The target was a polymorphic toxin type 27 domain-containing protein from Streptomyces. Its binding site lay across a helical surface and the adjoining loops, where small nonpolar residues sat among polar and charged ones.

Target sequence: MLAGDTPVLVHNSGGCPTDVALGTRKHGLRDFADGKGYTHYLDSDIWEAQVRAAAHNPNVRLHVRLDGFSGSNPSEQFASAYKNGSGGNWFATEREMYHVGKAVRVGDRSWDSITFYRGGAEVKVPMPGFLSGG

The starting design was a 75-residue minibinder: MSERELAEAFVRAVKRSPDGALRWVRRTYPASASDMFFLSSKVMYVKRKGYVTRQDRRDLMKLFIAVRRRGGRKQ

All structures and binding outcomes described here were computed predictions, not measurements.

The binder initially met the target through helices 3 and 4. Helix 3 presented F37, F38, S41, K42, Y45 and R48, while helix 4 supplied Q55, D59, K62 and L63. Each variant was made from, and compared with, the best design up to that point, called the template.

## Variant 1: A9->L + G20->A

Binder A9 in helix 1 and G20 in helix 2 had no steady contact with the target. According to the structural model, A9->L + G20->A increased binding, and the variant became the template. Neither new residue engaged the target, although the pose shifted. Better internal packing or a steadier helix may have contributed, but the contacts did not explain the gain, and neither change was tested alone.

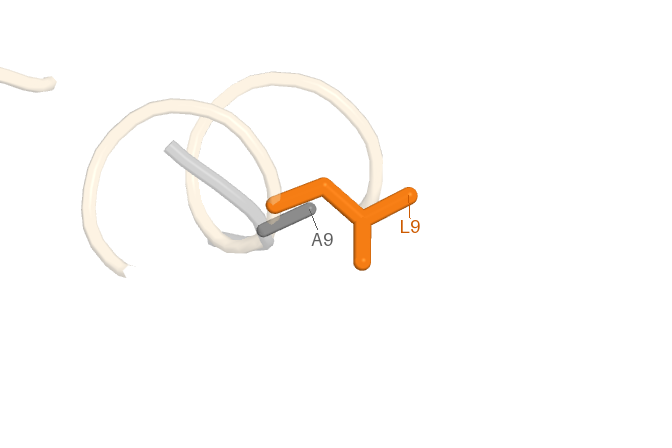
The A9->L change, with the old side chain gray and the new one orange; target residues, blue in other close-ups, were too distant to draw. These views use one predicted model apiece and draw its polar contacts as dashes; the text goes by what most predictions agree on, which may be fewer bonds.

## Variant 2: K42->Y

Binder K42, in helix 3, held its positive charge close to that of target R52. Binding was modelled for K42->Y, which helped, and the change was carried forward. The tyrosine hydrogen-bonded to R52 and rested against target R52 and A53. In the shifted pose, binder F38 reached A53 and binder D56 formed a salt bridge with R52. The gain probably came from replacing a repulsive neighbor of the arginine with a compatible one.

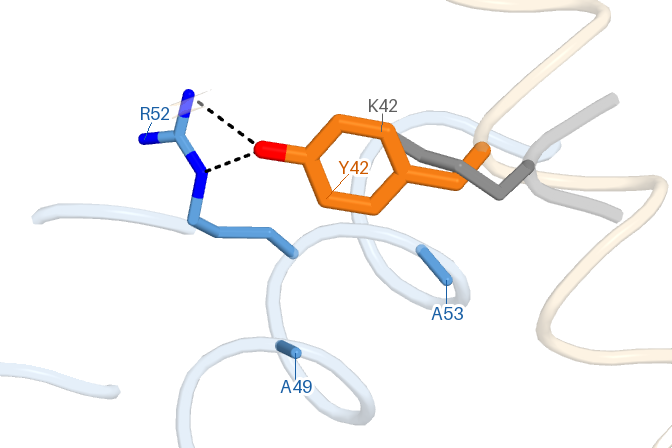
Binder K42->Y beside target A49, R52 and A53.

## Variant 3: K74->R

Binder K74 lay in a loop near the C-terminus, without lasting target contact. By prediction, K74->R made little or no difference to binding, and the template was kept. Arginine likewise found no partner, as might be expected of a charge-preserving change away from the interface.

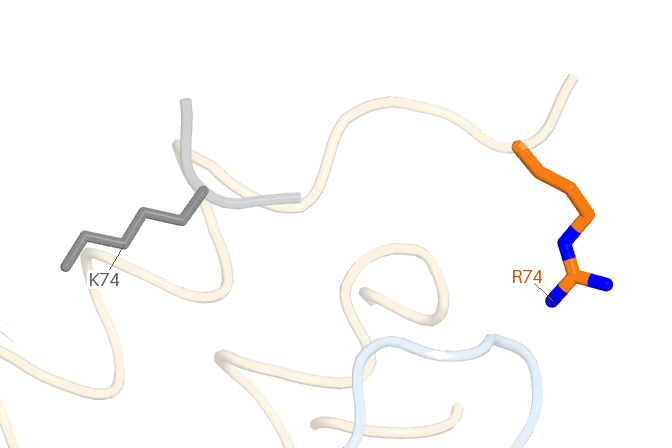
Binder K74->R, with the old binder laid onto the new pose and no target residue near enough to draw.

## Variant 4: F38->Y

Binder F38, in helix 3, nestled against target P17, Y41, Q50 and A53. Benchmarked against the template, the F38->Y variant ranked higher for predicted binding and replaced it. Tyrosine kept the ring contacts and added a hydrogen bond to target Y41, while binder Q55 gained one to target R95. The hydroxyl apparently satisfied a polar partner at the edge of a surface already suited to an aromatic ring.

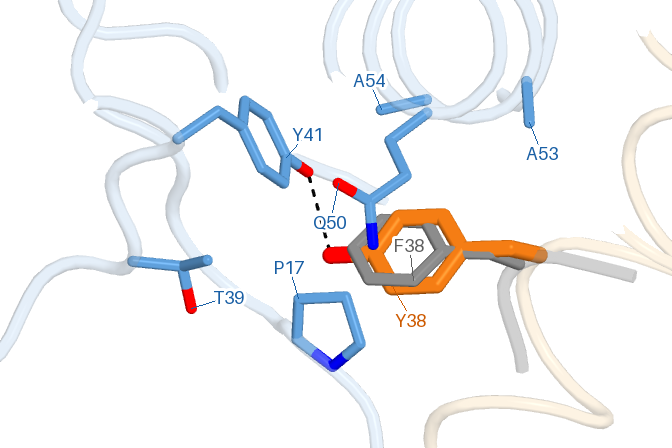
Binder F38->Y among target P17, T39, Y41, Q50, A53 and A54.

## Variant 5: L63->V

Binder L63, in helix 4, lay against target A49. Computationally, the binder carrying L63->V bound far less favorably than the template and was set aside. It could not be placed reliably on the target, so its contacts were unknown. Valine is shorter than leucine and less suited to helices, suggesting a need for nonpolar reach, helix stability or both.

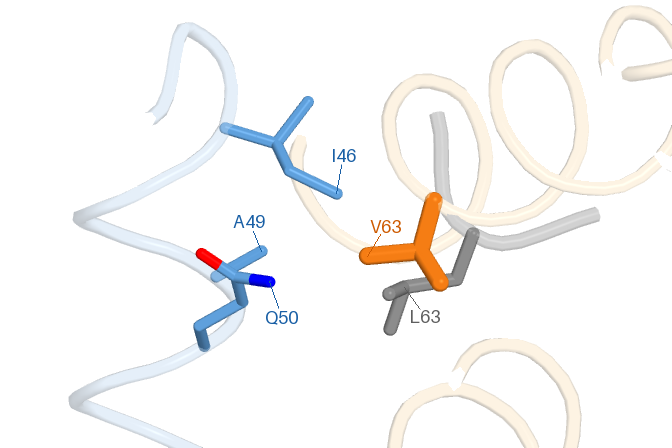
Binder L63->V near target I46, A49 and Q50.

## Variant 6: D59->E

Binder D59, in helix 4, touched target A49 and formed a salt bridge with target R52. With D59->E, predicted binding diminished, and aspartate was retained. The glutamate hydrogen-bonded to the A49 backbone but lost the salt bridge and lay against target E48. Binder Y45 gained contact with R52 as binder Q55 lost it. The extra methylene seemed to carry the carboxylate away from an opposite charge and toward a like one.

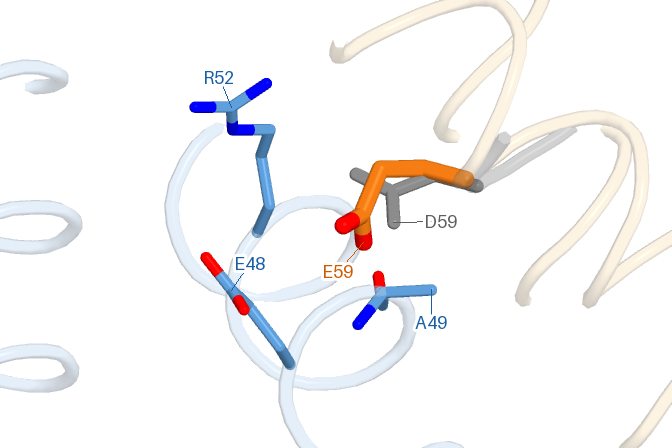
Binder D59->E beside target E48, A49 and R52.

## Variant 7: S41->F

Binder S41, in helix 3, fitted against target A53 and N57 and hydrogen-bonded to the latter. In the structural model, S41->F greatly decreased binding, so the template stood. No dependable bound arrangement emerged. Phenylalanine could not supply the side-chain hydrogen bond and was probably too bulky for so close an approach.

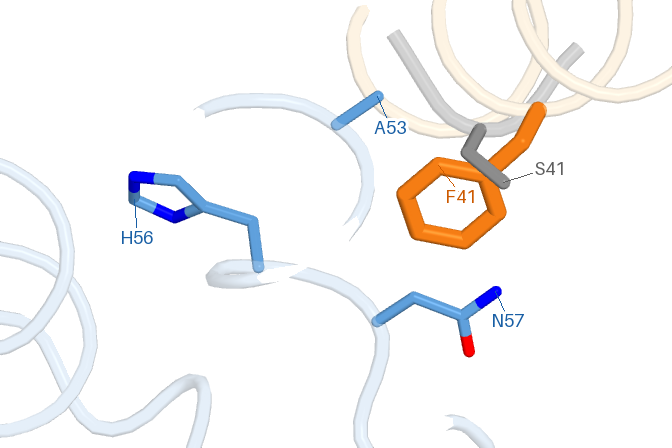
Binder S41->F near target A53, H56 and N57.

## Variant 8: S41->D

The same binder serine, beside target A53 and N57, was changed to aspartate. Binding was computed for S41->D, which hurt it severely, and serine stayed. The binder's placement was again uncertain. Polarity alone was evidently insufficient, perhaps because a larger, charged group would have to shed water to enter a space fitted to a hydroxyl.

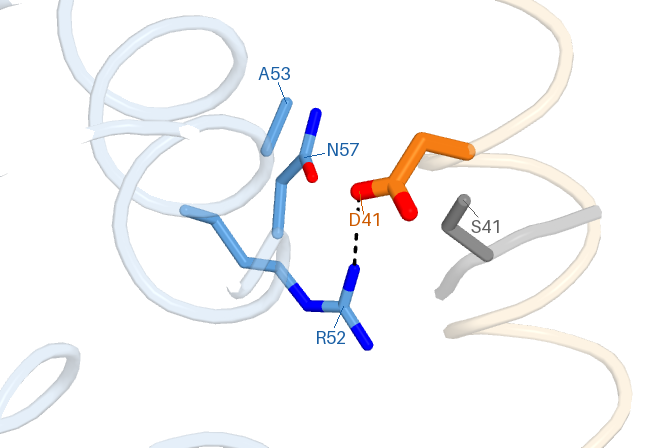
Binder S41->D near target R52, A53 and N57.

## Variant 9: Y38->F + Q55->V

Binder Y38 hydrogen-bonded to target Y41, while binder Q55, in helix 4, hydrogen-bonded to target E48 and R95 and leaned on R52. Y38->F + Q55->V was predicted to impair binding greatly and was not adopted. Those hydrogen bonds disappeared, the ring lost target A53, and valine only grazed R52. Binder D56 also lost its salt bridge. Variant 4 suggested that removing the hydroxyl explained some of the decline, but the valine's share was not isolated.

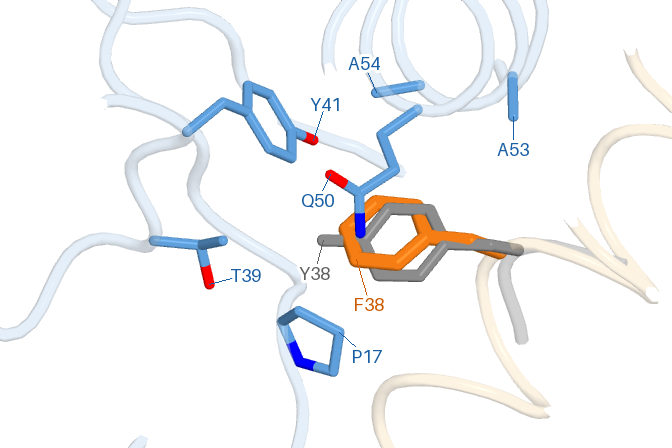
Binder Y38->F among target P17, T39, Y41, Q50, A53 and A54.

## Variant 10: F37->I

Binder F37, in helix 3, covered a nonpolar patch formed by target loop residues C16, P17 and V60. Against the template, the F37->I variant ranked far lower for predicted binding and was dropped. Isoleucine reached only P17, and binder Q55 lost its hydrogen bond to target R95. The patch appeared to require the breadth of a ring as well as hydrophobicity.

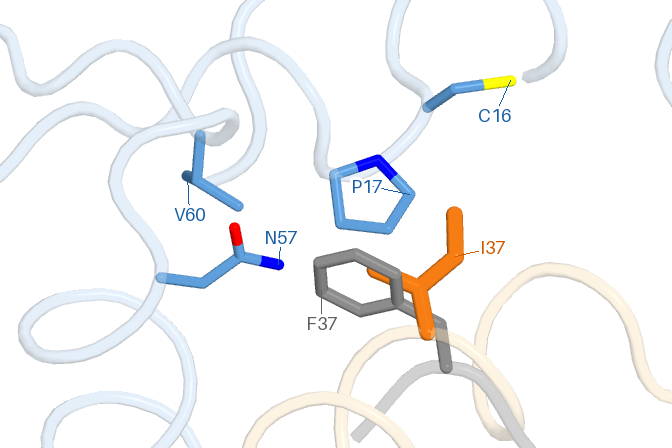
Binder F37->I beside target C16, P17, N57 and V60.

## Variant 11: Y42->W + K62->W

Binder Y42 contacted target R52 and A53, with a hydrogen bond to the arginine, and binder K62, in helix 4, lay along target I46. Computationally, the binder carrying Y42->W + K62->W bound much less favorably, leaving the template in place. The tryptophans kept the same neighbors, but the hydrogen bond was lost and the pose moved. Either that loss or the added bulk at either position could have been responsible.

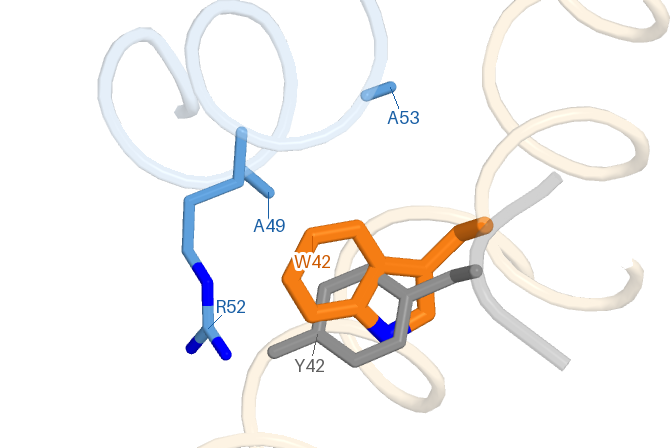
Binder Y42->W beside target A49, R52 and A53.

## Variant 12: A33->V + F37->V

In binder helix 3, A33 brushed target C16, and F37 spanned target C16, P17 and V60. With A33->V + F37->V, predicted binding diminished sharply, and neither change was kept. V33 had no steady target contact, V37 merely skimmed C16, and binder Q55 lost its hydrogen bonds to target E48 and R95. Uncovering the nonpolar patch was a plausible cause, as with isoleucine, though V33 may also have contributed.

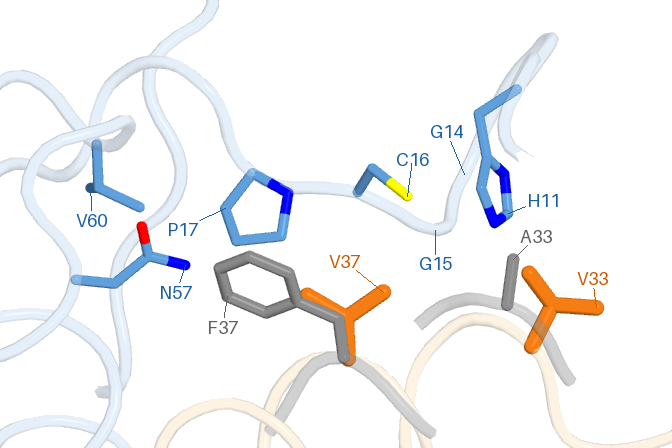
Binder A33->V + F37->V near target residues including G15, C16, P17 and V60.

## Variant 13: L63->E

Binder L63 provided nonpolar contact with target A49. According to the structural model, L63->E decreased binding greatly, and leucine remained. No trustworthy pose was obtained. A carboxylate would be a poor partner for alanine's methyl group, and together with the valine result this suggested that both length and nonpolar character mattered.

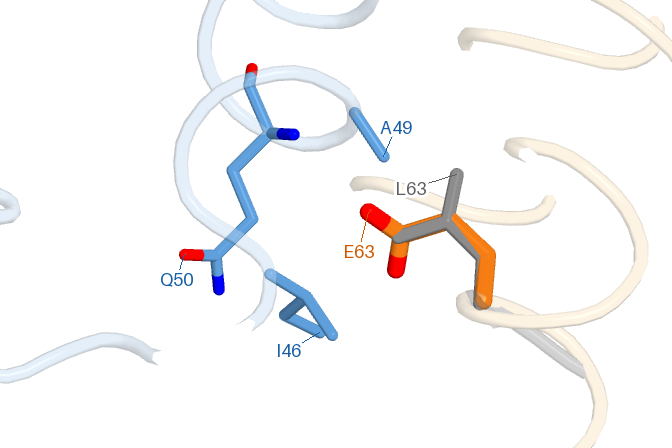
Binder L63->E, laid onto the earlier design's pose, near target I46, A49 and Q50.

## Variant 14: S41->G

This change removed the binder side chain that met target A53 and N57. Binding was modelled for S41->G, which hurt it badly, and the template was unchanged. Glycine made only glancing contact with N57, losing the hydrogen bond and the contact with A53. Binder Q55 also lost its bonds to target E48 and R95. Smallness alone seemed inadequate without serine's hydroxyl, and glycine may also have loosened the helix.

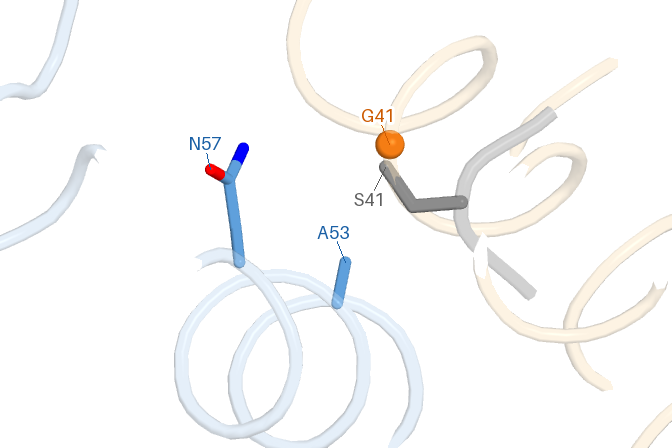
Binder S41->G beside target A53 and N57.

## Variant 15: S41->N + R48->H

Binder S41 hydrogen-bonded to target N57. Farther along helix 3, binder R48 bonded to the backbone of target H56 and formed a salt bridge with target D108. S41->N + R48->H was predicted to impair binding severely and was discarded. The complex was too uncertain for contacts to be assigned. Asparagine may have crowded the serine's space, and the shorter, mostly neutral histidine would be unlikely to preserve the salt bridge, but their effects were not separated.

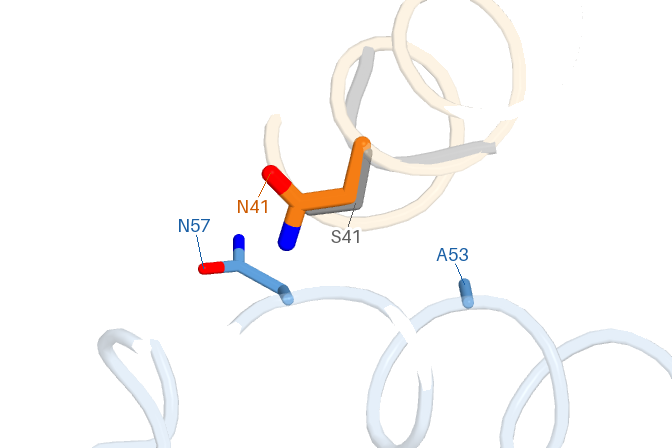
Binder S41->N, laid onto the earlier design's pose, beside target A53 and N57.

## Variant 16: D56->H

Binder D56, in helix 4, formed a salt bridge with target R52. Benchmarked against the template, the D56->H variant ranked lower for predicted binding and was not retained. The histidine scarcely reached R52. Binder Y42 and Y45 gained contacts with target A49 and R52, respectively, but binder Y38 lost target A53, and binder Q55 lost target E48 and R52. The new packing apparently could not replace the charge pairing and the contacts lost with it.

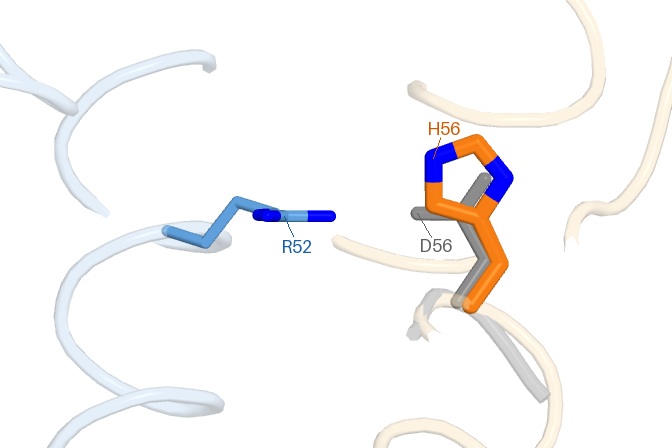
Binder D56->H beside target R52.

## The resulting design

The best design was variant 4, which carried A9->L + G20->A + F38->Y + K42->Y. It ranked far above the starting design for predicted binding, and its interface was modelled with confidence.

Final sequence: MSERELAELFVRAVKRSPDAALRWVRRTYPASASDMFYLSSYVMYVKRKGYVTRQDRRDLMKLFIAVRRRGGRKQ

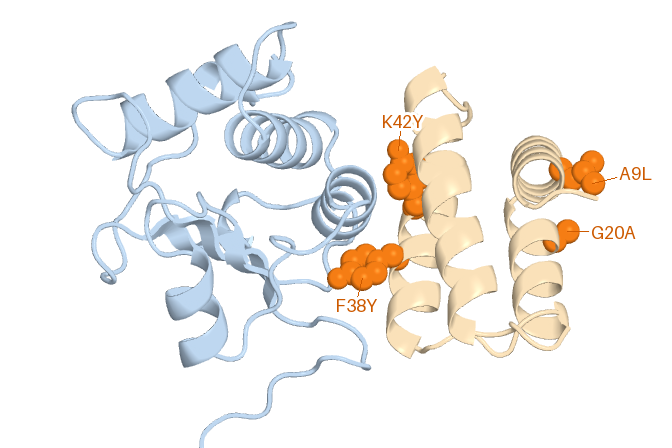
The final complex, with the target pale blue, the binder pale orange and the side chains that differ from the start as orange spheres.

On binder helix 3, the predictions favored a broad phenylalanine ring at 37 over target C16, P17 and V60, and tyrosines at 38 and 42 that combined packing with hydrogen bonds to target Y41 and R52. Between them, position 41 favored serine, small and neutral yet able to bond to target N57. Binder Y45 against target H56 and binder R48 paired with target D108 extended this face, although neither was changed alone.

On helix 4, the predictions favored aspartates at 56 and 59 to pair with target R52, and leucine at 63 against target A49. Glutamine at 55, bonding to target E48 and R95, and lysine at 62, beside target I46, were supported less directly, having been changed only in combination. The features to avoid, by the same predictions, were a positive charge at 42 beside target R52, a longer acid at 59 near target E48, smaller branched residues at 37, a shortened or acidic side chain at 63, and added bulk, negative charge or loss of the hydroxyl at 41.